The target was 7,8-dihydroneopterin aldolase from Rikenellaceae: MIIELENIELYARHGCYDLEKVVGGRFRVDAEVEVCSPETDRAAEEDNVCGLVNYLDLVTIVEEQMAITSNTIEHAALRIADAMRAHSQAVTSVKVRVSKLAPPTGGKMERVSVVVKK

The starting design was a 91-residue minibinder: HHHHPDDPETRQLIILLRYALDEFEYLMAKDSEEAYRNAEGAFYAIAGMVAELMRRGAFTPELEEEARREMAGGKGPLTFENAMARARRLA

Co-folded model of the target and the binder:
């Protein structure tokens, strides 16, 4: 089964310019978390919340990791992916996209994104 | 000390000023305590960058008008006028 987290909007402090860390910026996180185990399958069939990977825990991971300042969105994305992958033995793969909206490029750009897969 | 307006450092500073102005405008539109705290950071960064542009002779009337427009939504002490007054003290 796949848990999809879409369009988690955050104001956070990531970037190689000191100014980006002081001012902060607008970020979006998306994730796909693959969950595969007999326990999670059984919990889903039995309508048992206690046996599932709780998507609220995955949202908390995103929030906590994005609150830790990084020089690059690559590093932030890797931290999120690692933390989600370690969250439960039932997690078999993770795909994380971290996007910086309106980045300081001198021109108009909607966003720049990094995708990591673990 | 005079910097040429087209030198790489001055151009980068203008890019970063515009970024901070855009974020300030966004944050002021959110109308929340968290947005206000983040906007304080942007306010002081704007004043510091304007001061440096003034020292370089690169804070043009065009940039000043742009800053005035983008800070128009400022709340409490976080105003264009206060940012310019602070920048003049720092310059």
């Amino acid at each position: 089964m796949i848990i999809e987290l879409e369009n988690i909007e955050l104001y956070a402090r990531h970037g190689c310019y000191d100014l980006e860390k002081v001012v902060g910026g607008r970020f979006r996180v998306d994730a796909e978390v693959e969950v595969c185990s007999p326990e999670t399958d059984r919990a889903a069939e039995e309508d048992n919340v206690c046996g599932l990977v709780n998507y609220l825990d995955l949202v908390t991971i995103v929030e906590e990791q994005m609150a830790i300042t990084s020089n690059t969105i690559e590093h932030a994305a890797l931290r999120i992916a690692d933390a989600m992958r370690a969250h439960s033995q039932a997690v078999t793969s993770v795909k994380v996209r971290v996007s910086k909206l309106a980045p300081p490029t001198g021109g108009k750009m909607e966003r720049v994104s990094v995708v990591v897969k673990k | 000390h005079h910097h040429h307006p087209d030198d790489p450092e001055t151009r980068q500073l203008i890019i970063l000023l515009r970024y901070a102005l855009d974020e300030f405008e966004y944050l002021m539109a959110k109308d929340s305590e968290e947005a206000y705290r983040n906007a304080e950071g942007a306010f002081y960064a704007i004043a510091g960058m304007v001061a440096e542009l003034m020292r370089r002779g690169a804070f043009t009337p065009e940039l000043e008008e742009e800053a005035r427009r983008e800070m128009a939504g400022g709340k409490g002490p976080l105003t264009f006028e206060n940012a310019m007054a602070r920048a003049r003290r720092l310059a």

The site on the target combined a hydrophobic helical patch (Leu19, Val22 and Val23), a loop running from Ala102 to Gly106, the aromatic Tyr11 and Tyr17, and the positively charged Arg13, Arg26 and Lys100. The binder's first helix supplied most of the starting interface, with Ile15 and Tyr19 against the loop, Glu23 paired with target Arg26, and Tyr26 and Leu27 on target Tyr11. From the second helix, Asn38 reached target Tyr11 and Arg13, and Met49 met target Leu19. All structures and binding effects described here were computed, not measured.

The first step changed binder Asp22 to Gln and Lys30 to Arg. All told, this variant was predicted to bind more strongly. Asp22 had only grazed target Arg26, whereas the longer, neutral Gln22 hydrogen-bonded to the backbone of target Ala102. Binder Ala42 also settled against target Val23. Position 30 made no lasting contact with either side chain, so the glutamine seemed the likelier contributor, though neither change was tested alone. The variant became the current lead.

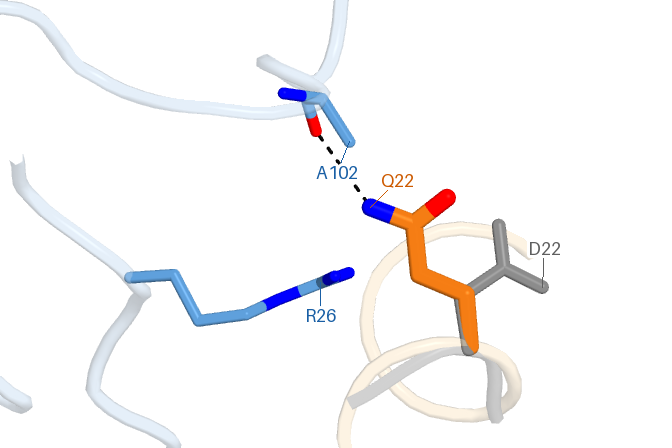
Binder Asp22 to Gln, with the old side chain in gray, the new one in orange, and target Arg26 and Ala102 in blue. Here and below, any dashes link polar atoms that lie close in one sampled model; the text goes by what most predictions agree on, which may be fewer bonds.

Following Asn38 to Asp and Ala45 to Leu, both in the binder's second helix, predicted binding was greatly reduced. Asn38 had rested on target Tyr11 and hydrogen-bonded to Arg13, while Ala45 lay at the edge of target Leu19 and Val23. The variant could not be placed reliably on the target, so crowding by the larger leucine was only a possible explanation. Neither change was kept.

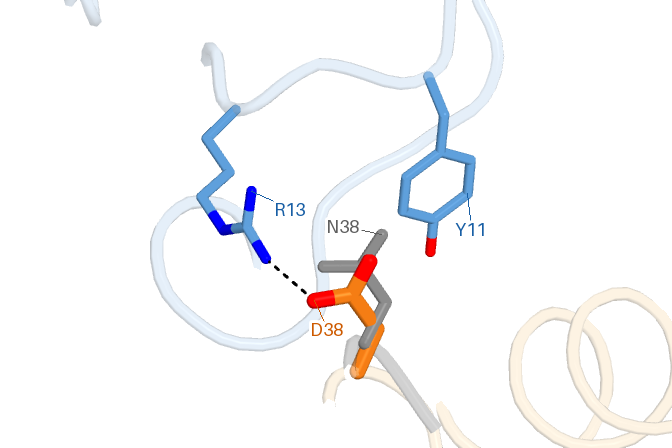
Binder Asn38 to Asp, beside target Tyr11 and Arg13.

With Tyr26 changed to Trp in the binder's first helix, computed affinity moved upward. Both rings lay against target Tyr11 and Arg26, and the broader indole probably covered more of them, as suits an aromatic neighbor and a flat, cationic one. Target Val23 also exchanged its contact with binder Ala42 for one with Ala20. Because this change came alone, the gain could be assigned to it, and Trp26 joined the current lead.

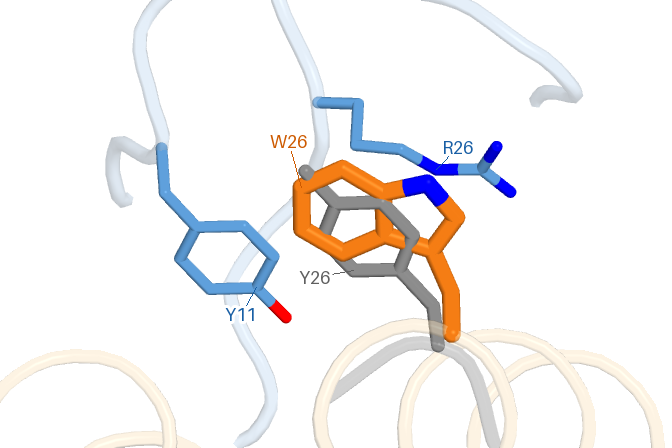
Binder Tyr26 to Trp, beside target Tyr11 and Arg26.

The next step changed binder Gln22 to Asp and Glu23 to Asn, and the variant was predicted to bind more weakly. Asp22 gave up the hydrogen bond to target Ala102. Asn23 touched target Tyr11 and Val23 and bonded to the Gly24 backbone, but a neutral amide could not preserve the salt bridge to Arg26. The new contacts apparently did not repay these losses, and the current lead stood.

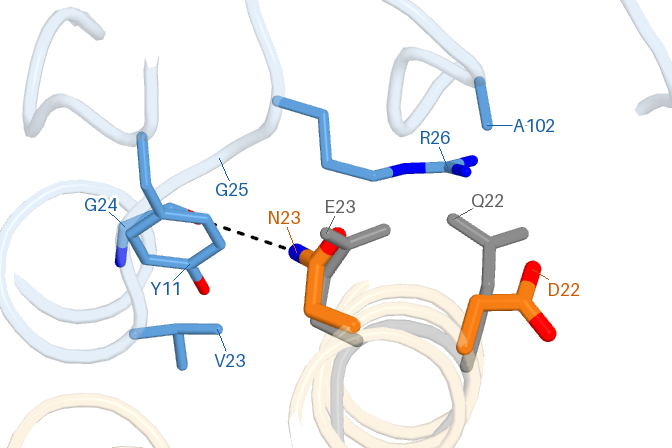
Binder Glu23 to Asn and Gln22 to Asp, with target Tyr11, Val23, Gly24, Arg26 and Ala102.

After the binder changes Glu23 to Gln, Leu27 to Lys and Ala45 to Val, modelled binding was sharply reduced. No dependable bound structure emerged. Judging from the current lead, the changes removed the charge paired with target Arg26, put a charged side chain where leucine had covered Tyr11, and added bulk beside the hydrophobic patch. Any of these could have mattered, and all were dropped.

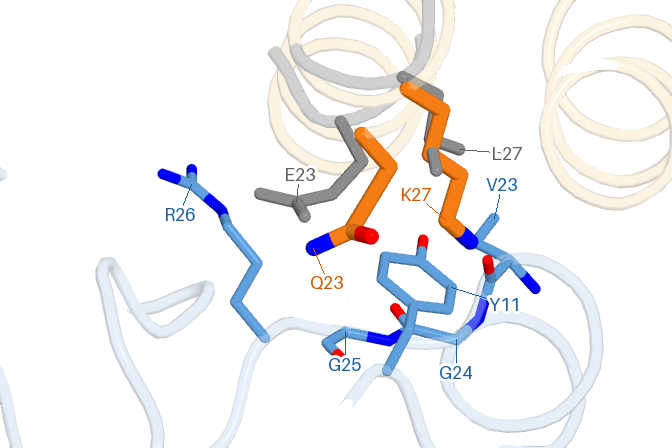
Binder Glu23 to Gln and Leu27 to Lys, overlaid on the earlier design's pose near target Tyr11, Val23 and Arg26.

Under Gln12 to Asn, Ala20 to Glu and Gln22 to Arg, the binder's predicted affinity moved far downward. Ala20 had fitted against target Val23, an unpromising neighbor for a carboxylate, and Gln22 had bonded to target Ala102. Gln12 had merely brushed target Tyr17. The variant's position was too uncertain to show which change did the harm, and it was set aside.

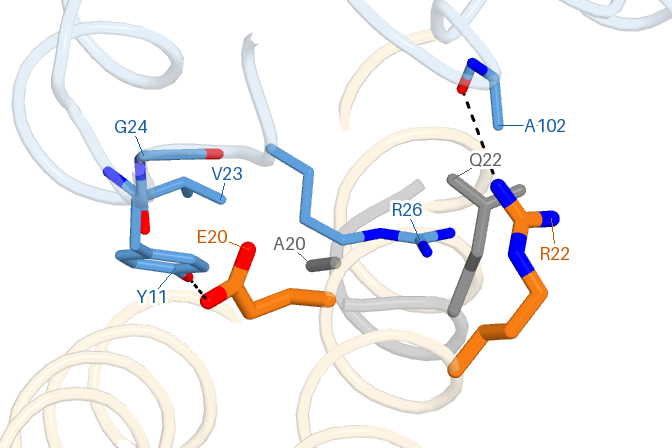
Binder Ala20 to Glu and Gln22 to Arg, with target Val23, Arg26 and Ala102.

A variant carrying Gln12 to Met, Leu16 to His and Leu27 to Gln was expected to bind much more weakly. In the current lead, binder Leu16 lay on target Leu19 and binder Leu27 on target Tyr11. Making both more polar may have weakened hydrophobic packing at separate points along the first helix, although there was no trustworthy pose to confirm it. The changes were discarded.

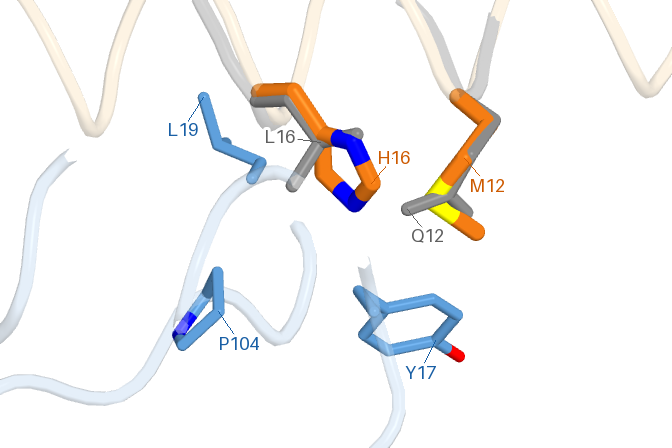
Binder Leu16 to His and Gln12 to Met, with target Tyr17, Leu19 and Pro104.

Following binder Ala20 to Asn and Leu27 to Ala, computed binding was greatly reduced. One change put a larger, polar group where a methyl had met target Val23, and the other shortened the side chain that had reached target Tyr11. The new contacts could not be established, but too much bulk in one place and too little in the other was a reasonable reading. The current lead was retained.

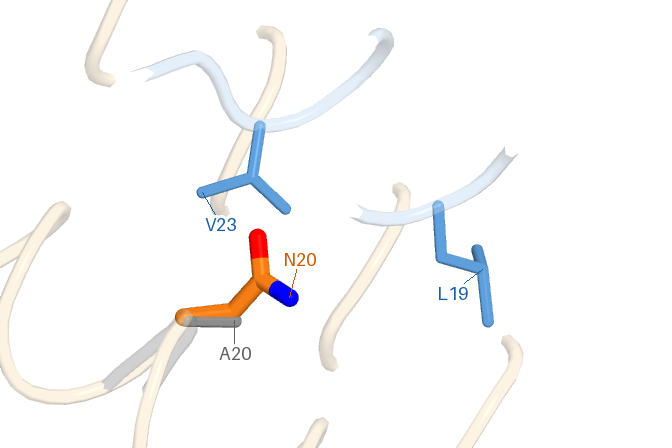
Binder Ala20 to Asn, overlaid on the earlier design's pose near target Leu19 and Val23.

With Tyr19 to Ile, Gln22 to Phe and Trp26 to Asp, the binder's modelled affinity fell steeply. Tyr19 had spanned target Val23, Lys100 and Pro104 while hydrogen-bonding to the Gly24 backbone. This step removed that ring, the amide bonded to target Ala102, and the indole on target Tyr11 and Arg26. No reliable complex was obtained, the losses could not be separated, and nothing was carried forward.

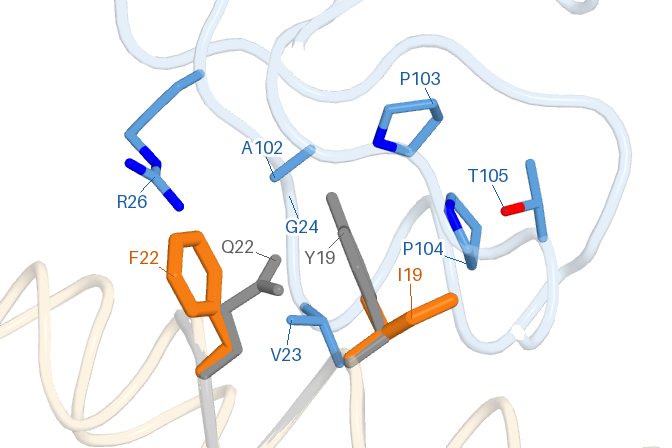
Binder Tyr19 to Ile and Gln22 to Phe, overlaid on the earlier design's pose near target Val23, Gly24, Ala102 and Pro104.

Another step combined binder Trp26 to Tyr, Asn38 to Glu and Gly41 to Arg. Overall, the variant was predicted to bind more weakly. Glu38 formed a salt bridge with target Arg13, but Arg41 brought a positive charge close to that same residue, perhaps offsetting the benefit. Position 26 returned to the less favored ring, and target Val23 lost binder Tyr19 and Ala20 while gaining Ala42. The variant was not kept.

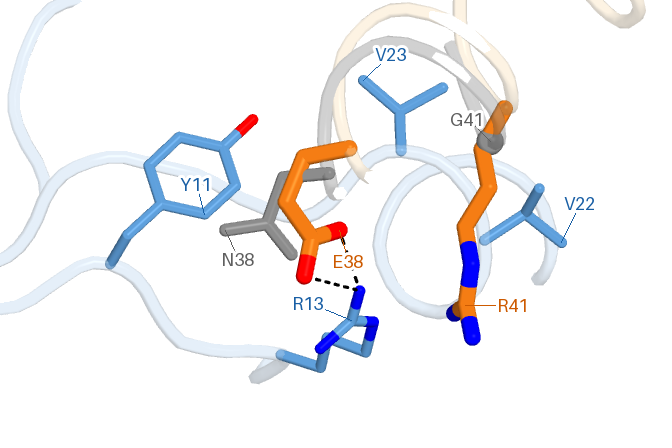
Binder Asn38 to Glu and Gly41 to Arg, with target Tyr11, Arg13, Val22 and Val23.

After binder Glu23 to Gln and Trp26 to Tyr, predicted binding was much reduced. Gln23 still lay against target Val23 but made no salt bridge to Arg26. Nearby, binder Tyr19 lost target Val23 and Lys100, and binder Gln22 lost its bond to target Ala102. The choice of ring at position 26 had made a more moderate difference alone, suggesting that the charge of Glu23 also mattered. The current lead stayed in place.

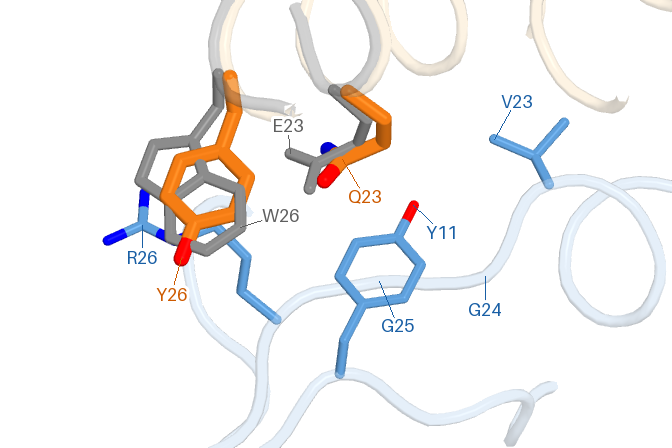
Binder Glu23 to Gln and Trp26 to Tyr, with target Tyr11, Val23 and Arg26.

Under Ile15 to Arg, Gly41 to Val and Ala45 to Leu, the binder's computed affinity moved far downward. Ile15 had nestled against target Pro104 and Gly106, a surface with no acidic side chain to welcome arginine. The other changes enlarged small residues facing the target's hydrophobic patch. Without a credible pose, both the misplaced charge and the crowding remained conjectures, and the set was dropped.

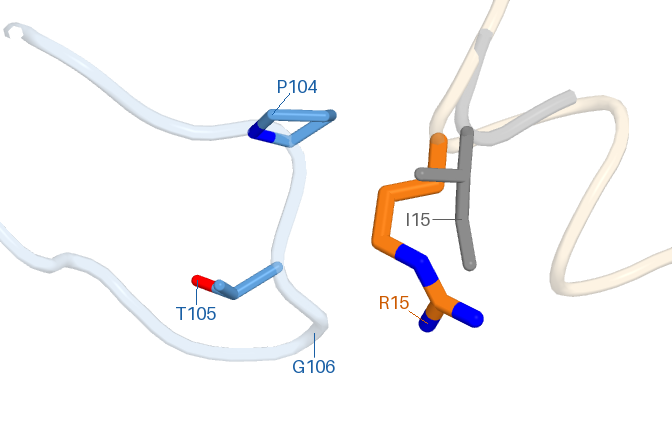
Binder Ile15 to Arg, beside target Pro104, Thr105 and Gly106.

The next variant carried binder Leu16 to Ile, Glu33 to Pro and Gly41 to Pro. All told, it was predicted to bind much more strongly. Position 16 switched from target Leu19 to Pro104. Where Gly41 had scarcely reached target Val22, the proline ring sat against it, and binder Ala42 regained target Val23. Pro33 had no persistent contact, though it may have stiffened the backbone. Closer nonpolar packing was a plausible cause, but no single change could take the credit. All three entered the current lead.

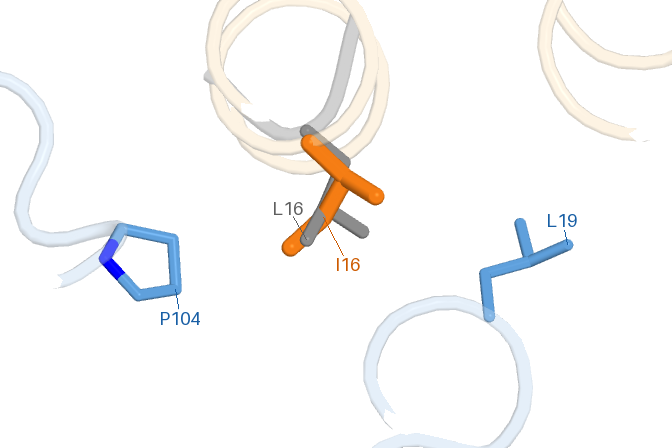
Binder Leu16 to Ile, beside target Leu19 and Pro104.

Following binder Leu13 to Met and Tyr19 to Leu, modelled binding was severely reduced. Leu13 had been marginal, just reaching target Leu19. Tyr19 had contacted target Val23, Lys100, Pro103 and Pro104 and bonded to the Gly24 backbone. Leucine offers neither the flat ring nor the hydroxyl, making that change the stronger suspect, although the variant's binding geometry was unresolved. Neither change was retained.

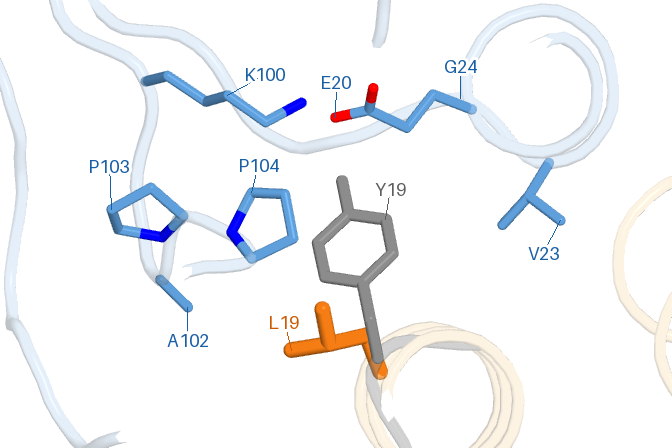
Binder Tyr19 to Leu, with target Val23, Gly24, Lys100, Pro103 and Pro104.

With Gln12 to Pro and Glu23 to Ala, the binder's predicted affinity dropped sharply. Ala23 only skimmed the target and could not pair with its Arg26. Binder Ile16 and Tyr19 picked up some packing, but Tyr19 and Gln22 lost their hydrogen bonds to the target backbone. This again pointed to Glu23 helping to position its neighbors, though proline may also have disturbed the first helix. The current lead was unchanged.

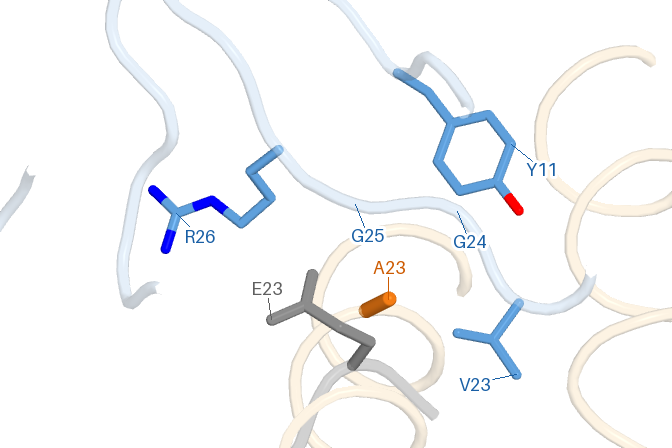
Binder Glu23 to Ala, with target Tyr11, Val23, Gly24, Gly25 and Arg26.

The variant with binder Thr10 to Ser, Asn38 to Glu and Pro41 to Arg was expected to bind more weakly. Position 10 stayed clear of the interface. Glu38 again formed a salt bridge with target Arg13, while Arg41 pressed a like charge against it. The packing of binder Pro41 and Ala42 on target Val22 and Val23 disappeared, and new contacts from binder Gln12 and Ile16 to target Tyr17 apparently did not compensate. The changes were set aside.

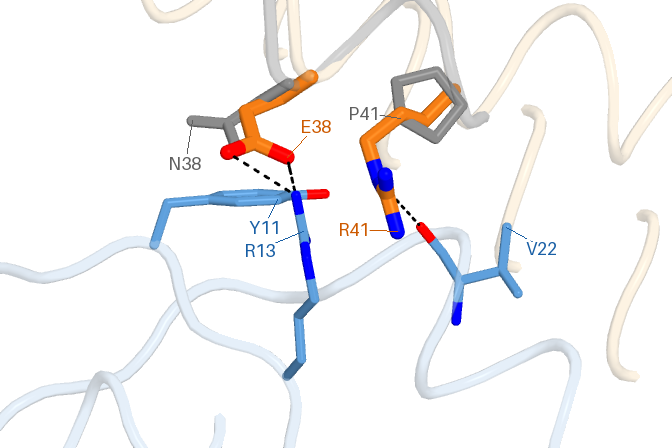
Binder Asn38 to Glu and Pro41 to Arg, with target Tyr11, Arg13 and Val22.

After binder Ile16 to Phe and Leu27 to Ile, computed binding was greatly reduced. Phe16 reached target Tyr17 and Leu19 as well as Pro104, Ile27 still met target Tyr11, and binder Tyr19 lost its contact with target Pro103. These contacts did not explain so large a decline. Neither change was kept.

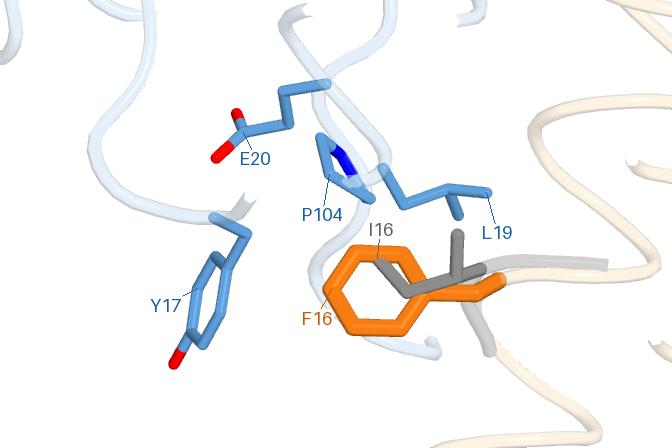
Binder Ile16 to Phe, with target Tyr17, Leu19, Glu20 and Pro104.

The best design overall carried Leu16 to Ile, Asp22 to Gln, Tyr26 to Trp, Lys30 to Arg, Glu33 to Pro and Gly41 to Pro, and was predicted with a confident interface to bind far more strongly than the starting design. Its sequence was: HHHHPDDPETRQLIIILRYALQEFEWLMARDSPEAYRNAEPAFYAIAGMVAELMRRGAFTPELEEEARREMAGGKGPLTFENAMARARRLA

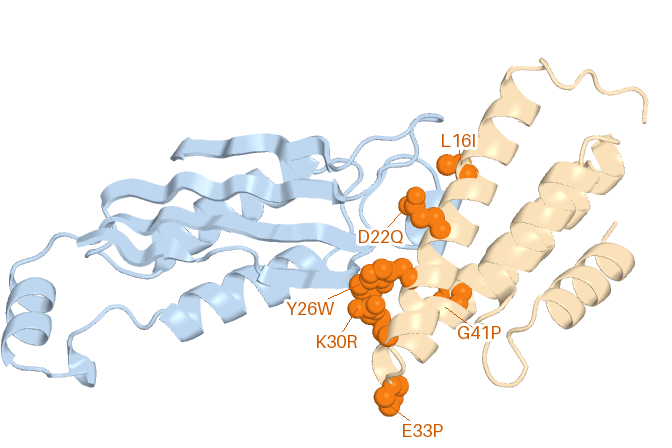
The whole final complex, with the target in pale blue, the binder in pale orange, and side chains that differ from the start as orange spheres.

Against this target, the predictions favored an interface carried mainly by the binder's first helix. At its center were Tyr19, combining ring packing with a hydrogen bond to target Gly24, an amide at 22 for the backbone of target Ala102, and a glutamate at 23 for target Arg26. A broad aromatic at 26, against target Tyr11 and Arg26, was the only preference established by a lone change.

Around that center, the favored designs used nonpolar side chains of fitting size: isoleucines at 15 and 16 on target Pro104, alanines at 20 and 42 on target Val23, leucine at 27 on target Tyr11, proline at 41 on target Val22, and methionine at 49 on target Leu19. Neutral Asn38 served target Arg13. Although the evidence came from combined changes, the predictions argued against replacing binder Tyr19 or Leu27, neutralizing Glu23, enlarging Ala20 or Ala45, putting polar groups on the hydrophobic contacts, or placing a positive charge at position 41 beside target Arg13.